Edits to a nanobody modelled against an HPr family phosphocarrier protein

The target was the HPr family phosphocarrier protein of Desulfogranum marinum.

Target sequence: MSQVIASYNIGNSKGVHGRVATKLAEIALEFDVEVLIEHNGSQVSCDSILDVLSMALVHGSEVQVILSGEKARSALVEIGAVLTAENDP

Starting nanobody, numbered sequentially along the chain: DVQLVESGGGSVQAGGSLRLSCAASGKTFSIDVMGWFRQAPGKEREGVAAGLRGEKILYYADSVKGRFTVSLDNAENTVYLQMNSLKPEDTALYYCAASTKDYENNLKVENYDYWGQGTQVTVSS

Predicted complex (target, then binder):
């Protein structure tokens, strides 16, 4: 059993708002993985859209993502794309 | 032809720390992933930690999470393993390994093309 860890800077000019948070939750469900986001010592699960929104991640925020599950590496590709994209998913 | 040379092994008491290094030489431009494996007496070789070259994507076995840190120096083709809070269960021969491909699971022995000779880590209680 293993974890996959990576860091990204938030690319969306509006930050991680509702549409972004929803897409992150959808990816976690689709790949059957746990996705944790860490920023400034706080860590939340992407399963909770409200918790993700509470992090108030703005454009340029650096976050660490921690994925667990059999398809974690494949899910990371999608998570990274969403977090770094300039436009909404 | 890639050669891997480990260093930094030794003996330490439980709770101690060690830092392993592995230098790659030869046709290193083809290496995508470098990692650490270990084999305790009577057990199968298992993945410990790994990282992709050029990207900061890191892999850790659950048994070492929070205690071990893997890092890569891409300019020098060197991978490191910082081992903290060592336990007697961490006693093993530690191998450096390199792969020419990025796999779904980079902690699997069968996914690695090149291997070092290993460095012994012994943790006494």
């Amino acid at each position: 059993m293993s974890q996959v860890i990576a860091s990204y800077n938030i690319g969306n000019s509006k930050g991680v708002h509702g549409r972004v948070a929803t897409k992150l939750a959808e990816i976690a469900l689709e790949f059957d993985v746990e996705v944790l986001i860490e920023h400034n010592g706080s860590q939340v699960s992407c399963d909770s859209i409200l918790d993700v929104l509470s992090m108030a991640l703005v454009h340029g925020s650096e976050v660490q993502v921690i994925l667990s599950g059999e398809k974690a590496r494949s899910a990371l590709v999608e998570i990274g794309a969403v977090l770094t994209a300039e436009n909404d998913p | 032809d890639v050669q891997l040379v480990e260093s930094g092994g030794g003996s330490v008491q439980a709770g101690g720390s060690l830092r392993l290094s592995c230098a790659a030489s030869g046709k290193t431009f083809s290496i995508d992933v470098m990692g650490w494996f270990r084999q305790a007496p009577g057990k199968e070789r298992e993945g410990v930690a790994a990282g992709l070259r050029g990207e900061k994507i890191l892999y850790y076995a659950d048994s070492v999470k929070g205690r071990f840190t893997v890092s890569l120096d891409n300019a020098e083709n060197t991978v490191y393993l910082q081992m903290n809070s060592l336990k007697p269960e961490d006693t093993a021969l530690y191998y450096c390994a390199a792969s020419t491909k990025d796999y779904e699971n980079n902690l699997k022995v069968e996914n690695y093309d090149y291997w070092g000779q290993g460095t012994q880590v012994t943790v006494s209680s």

All structures and binding outcomes described here were computed, not measured.

The first variant changed Tyr103 to Phe and Glu104 to Arg in CDR3 of the starting nanobody, which served as the template, and was predicted to weaken binding greatly. Tyr103 had only grazed the target's Arg73. Glu104 had lain against target Lys71 and Arg73, hydrogen bonding to the backbone of Arg73 and Ser74 and to the Ser74 side chain. The variant could not be placed reliably on the target. Putting a positive charge beside two basic residues is a likely cause, although the two edits were not separated.

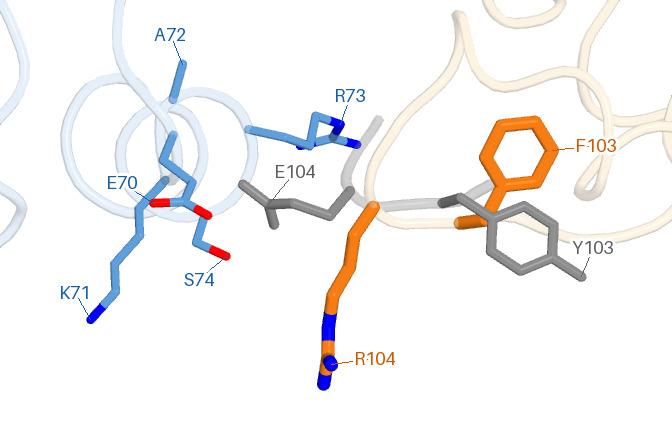
Glu104 to Arg and Tyr103 to Phe, laid onto the template's pose near target Glu70 to Ser74, with old side chains in gray, new ones in orange and target residues in blue. Here and below, any dashes link polar atoms that lie close in one sampled model; the description keeps to bonds found in a majority of the models.

Changing Glu55 to Gln in CDR2 and Asp102 to Gln in CDR3 gave a predicted loss. Glu55 had been at the fringe of target Arg73, whereas Asp102 had formed a salt bridge with it. With both acids replaced by neutral amides, no dependable binding arrangement emerged. The removal of negative charge around the arginine may explain this, and the template was kept.

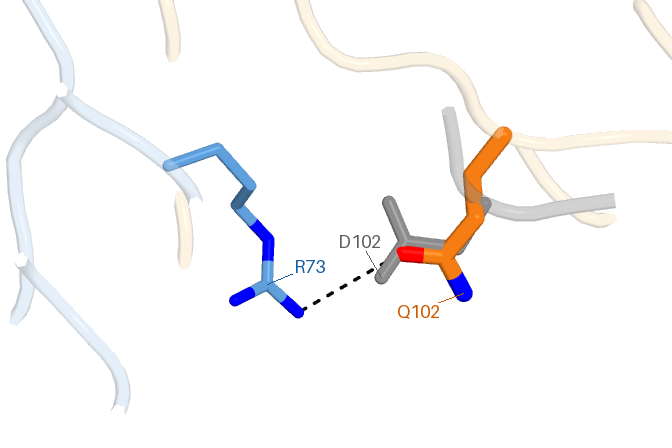
Asp102 to Gln, shown with target Arg73.

Phe29 to Ser in CDR1, combined with Leu58 to Phe in CDR2, was predicted to stabilize the complex. Position 29 had no consistent contact with the target as either residue. Position 58 kept its backbone hydrogen bond to the backbone of Ile5, in a strand near the target's N terminus. These unchanged contacts did not explain the gain, and neither edit could be credited alone. Both were carried into the template.

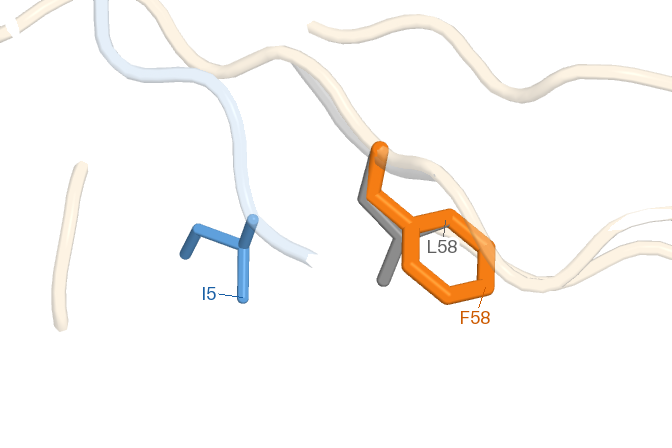
Leu58 to Phe, shown with target Ile5.

A large predicted gain followed the edit of Leu107 to Met in CDR3. The leucine had hardly reached target Ser2, while the methionine packed against it. Methionine is unbranched and flexible, which may have let it settle against a small residue that the forked end of leucine met poorly. This variant became the template.

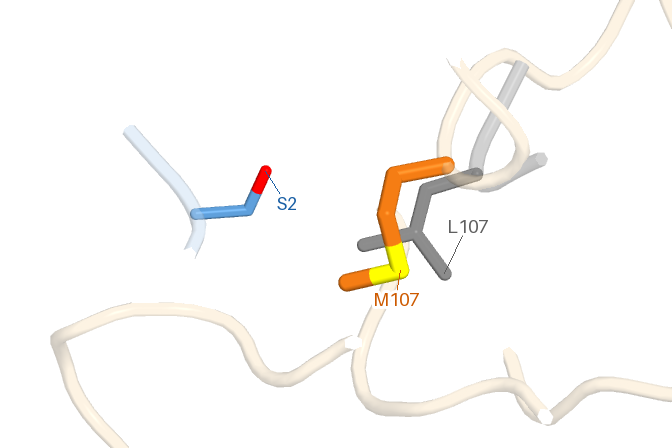
Leu107 to Met, shown with target Ser2.

The pairing of Tyr59 to Ser in CDR2 with Asp102 to Tyr was predicted to destabilize the complex severely. In the template, Tyr59 rested on target Val4 and Asp102 held its salt bridge to Arg73. Serine offers little surface to cover a valine, and tyrosine has no charge to pair with an arginine. Either change could account for the variant's uncertain placement on the target, and neither was retained.

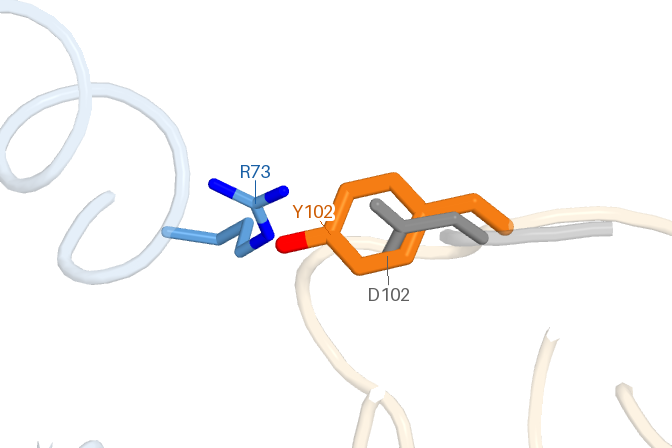
Asp102 to Tyr, laid onto the template's pose beside target Arg73.

Ile57 to Met, in CDR2, produced a large predicted loss. The isoleucine had packed against Leu76 in the target's helix. Methionine kept that contact and also reached target Val4 and Arg73, so touching more of the target did not in itself help. One possibility is that the longer chain crowded a space that suited the compact, branched isoleucine, which stayed in the template.

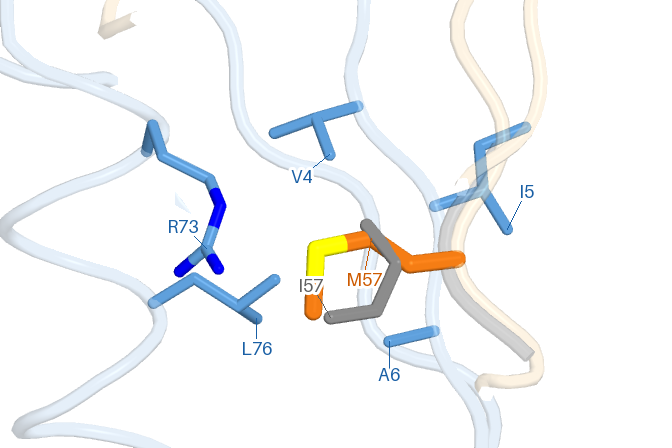
Ile57 to Met, shown with target Val4, Ile5, Ala6, Arg73 and Leu76.

Replacing Met107 with Tyr was predicted to weaken binding sharply. Both side chains lay against target Ser2, so the contacts alone did not account for the difference. A broad, rigid ring may have fitted there less well than a slender chain, in keeping with the earlier preference for methionine over leucine. Met107 was retained.

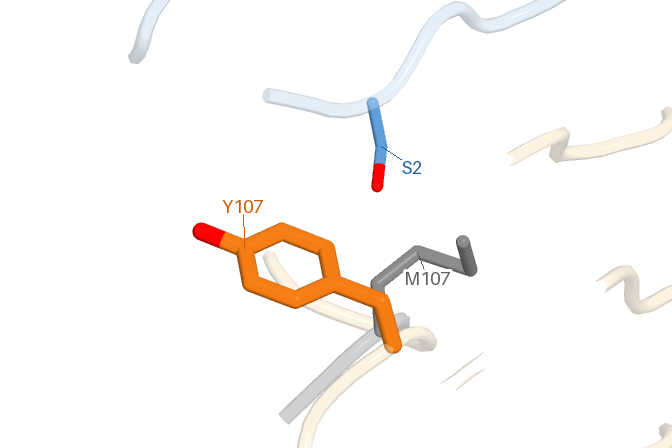
Met107 to Tyr, shown with target Ser2.

Two CDR2 edits, Lys56 to Val and Phe58 to Ile, together brought a large predicted loss. Lys56 had skimmed target Ile5, Ala6 and Ser7, and the valine skimmed only Ile5 and Ala6. Position 58 kept its backbone bond to Ile5. Elsewhere, the nanobody's Ile57 came against target Arg73 and Tyr103 gained a backbone hydrogen bond to that residue, but Glu104 lost both its packing on Lys71 and its bond to the Arg73 backbone. The cost may therefore have arisen indirectly, through a shift that loosened the hold of CDR3. The template was unchanged.

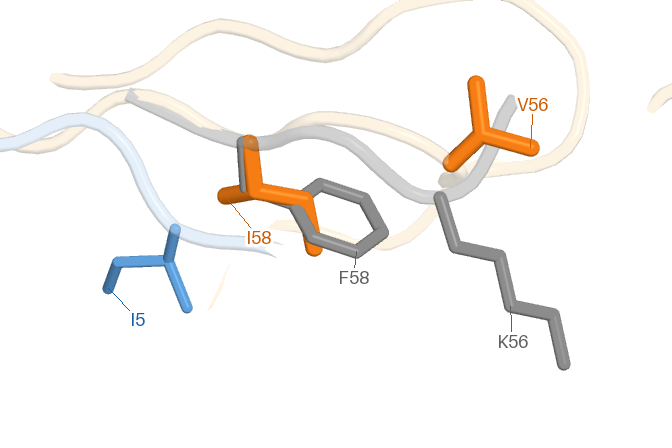
Phe58 to Ile and Lys56 to Val, shown with target Ile5.

On its own, Ile57 to Ser was predicted to destabilize the complex greatly. Where isoleucine had given target Leu76 a hydrophobic partner, serine was small and polar, and the modelling did not settle on a trustworthy complex. Together with the methionine variant, this suggested that the position needed a nonpolar side chain of a particular size and shape. The edit was dropped.

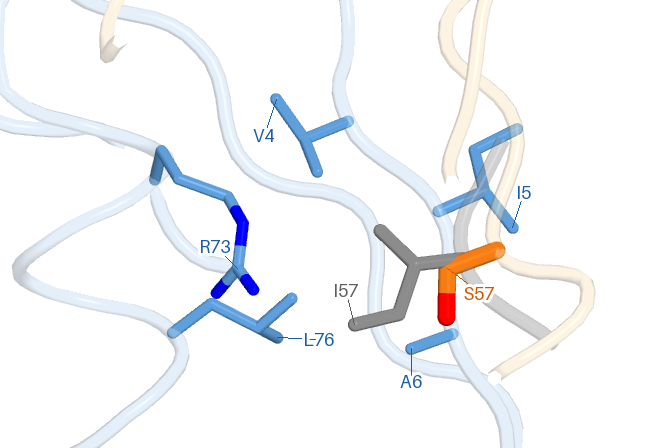
Ile57 to Ser, laid onto the template's pose among target Val4, Ile5, Ala6, Arg73 and Leu76.

The edit of Tyr59 to Trp was predicted to strengthen binding. The template's tyrosine had packed on target Val4, and tryptophan packed on both Val4 and Arg73. Its larger ring system probably bridged the target's strand and helix, since an indole can cover a nonpolar side chain while also lying favorably against an arginine. Trp59 entered the template.

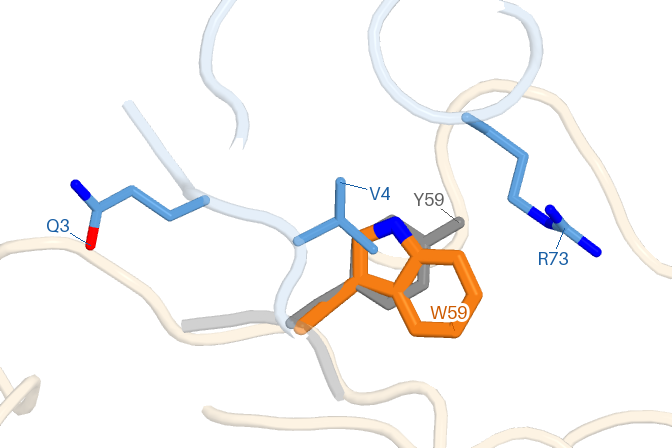
Tyr59 to Trp, shown with target Gln3, Val4 and Arg73.

For Asp102 to Asn, the result was a large predicted loss. The salt bridge to target Arg73 gave way to a glancing contact. Asparagine is nearly the same size and shape as aspartate but is neutral, so this single edit pointed to the charge as the important feature. That reading also fitted the paired variants carrying Gln or Tyr at this position. Asp102 was kept.

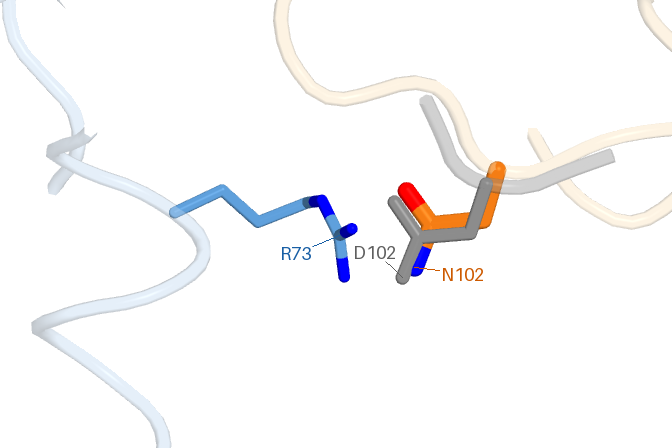
Asp102 to Asn, shown with target Arg73.

Changing Glu104 to His was predicted to weaken binding substantially. In the template, the glutamate packed against target Lys71, Arg73 and Ser74, and hydrogen bonded to the backbone of Ala72, Arg73 and Ser74 as well as to the Ser74 side chain. Histidine kept only the packing on Arg73. These target residues lie where a helix begins, and exposed backbone NH groups at such a site commonly favor a carboxylate. A largely neutral ring presumably could not cap the helix in the same way, and the glutamate remained.

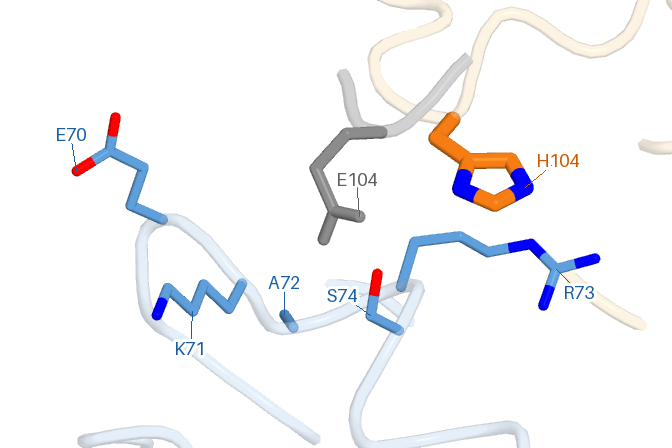
Glu104 to His, shown with target Glu70, Lys71, Ala72, Arg73 and Ser74.

Phe58 to Val left predicted binding essentially unchanged. The backbone hydrogen bond to target Ile5 persisted, and valine added some packing against the same residue. That bond had been present with Leu, Phe, Ile and Val, suggesting that the position contributed mainly through its main chain. The tolerance of a branched residue here also hinted that Lys56 to Val had been the costlier half of the earlier pair, though it was never tested alone. The template kept Phe58.

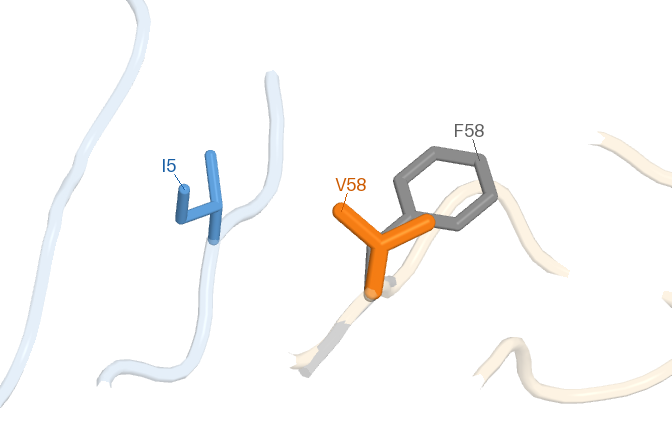
Phe58 to Val, shown with target Ile5.

Reverting Trp59 to Tyr while changing Glu104 to Asp gave a large predicted loss. Tyrosine still packed on target Val4, and made a hydrogen bond to Arg73 in place of tryptophan's packing there. Aspartate only brushed Arg73 and Ser74, with none of the glutamate's hydrogen bonds. It has the same charge but is one methylene shorter, and so probably fell short of the start of the helix. Because the reversion also undid an earlier gain, the whole loss could not be assigned to position 104. Neither edit was carried forward.

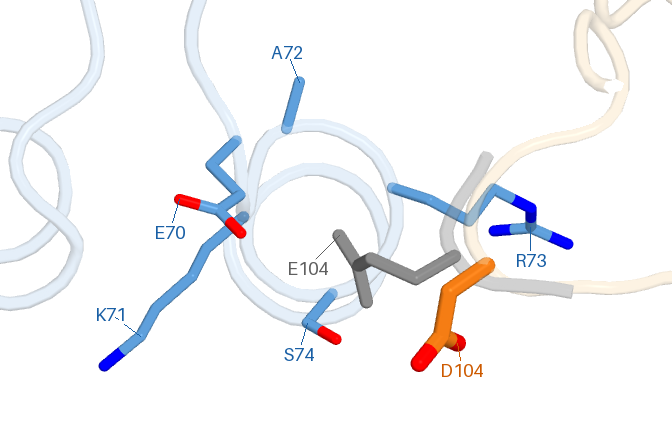
Glu104 to Asp, shown with target Glu70, Lys71, Ala72, Arg73 and Ser74.

A variant with Glu104 to Ser and Met107 to Thr was predicted to destabilize the complex strongly. Both edits put short hydroxyl-bearing side chains in place of longer ones, which had reached target Lys71 to Ser74 and target Ser2, respectively. No well-defined binding mode was found. Reach was plausibly lost at both sites, along with the charge at position 104, and the template stood.

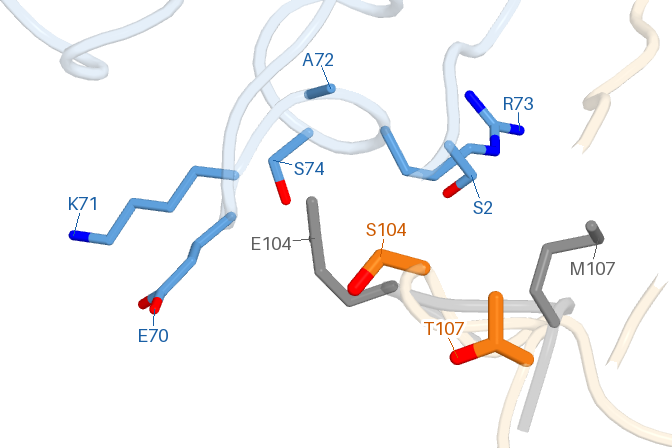
Glu104 to Ser and Met107 to Thr, laid onto the template's pose near target Ser2 and Glu70 to Ser74.

Ile57 to Asp together with Glu104 to Asp was predicted to weaken binding greatly. The first edit put a charge where isoleucine had met the nonpolar target Leu76, and the second shortened the acid that had bonded to the start of the helix. The nanobody's position on the target was left uncertain. The result agreed with earlier variants at both sites, but could not be divided between them, and the edits were discarded.

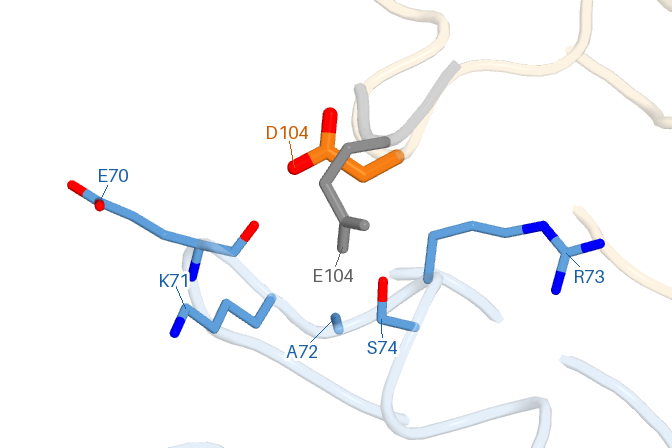
Glu104 to Asp, laid onto the template's pose near target Glu70 to Ser74.

The best design overall carried Phe29 to Ser, Leu58 to Phe, Tyr59 to Trp and Leu107 to Met. It showed a large predicted gain over the starting nanobody, and its interface was modelled with confidence.

Final nanobody: DVQLVESGGGSVQAGGSLRLSCAASGKTSSIDVMGWFRQAPGKEREGVAAGLRGEKIFWYADSVKGRFTVSLDNAENTVYLQMNSLKPEDTALYYCAASTKDYENNMKVENYDYWGQGTQVTVSS

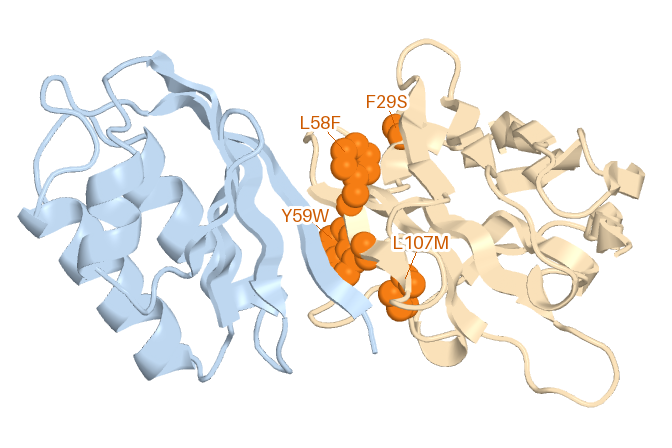
The final complex, with the target in pale blue, the nanobody in pale orange and the side chains that differ from the start as orange spheres.

Taken together, the predictions favored a binder that paired its backbone with the target's N-terminal segment and anchored acidic side chains at the nearby helix. In the final model, the nanobody's Phe58, Tyr60 and Asp62 made backbone hydrogen bonds to target Ile5, Gln3 and Met1, respectively. Tyr60 also packed on Ile5, Asp62 packed on Met1, and Lys65 packed against and hydrogen bonded to Gln3. Of these positions only 58 was varied, and it accepted valine as readily as phenylalanine.

The favored side chains on the binder were a glutamate at 104, long enough to bond to target Ala72 through Ser74, and an aspartate at 102 to pair with Arg73. Around them, the predictions preferred a compact, branched hydrophobic residue at 57 against Leu76, a large aromatic at 59 across Val4 and Arg73, and a flexible methionine at 107 against Ser2. They argued against neutralizing either acid, replacing Ile57 with a longer or polar residue, and placing an aromatic ring at 107. Shortening Glu104 or reversing its charge, shrinking position 59 or 107 to a small polar residue, and replacing Lys56 also appeared unfavorable, although these were seen only alongside other edits.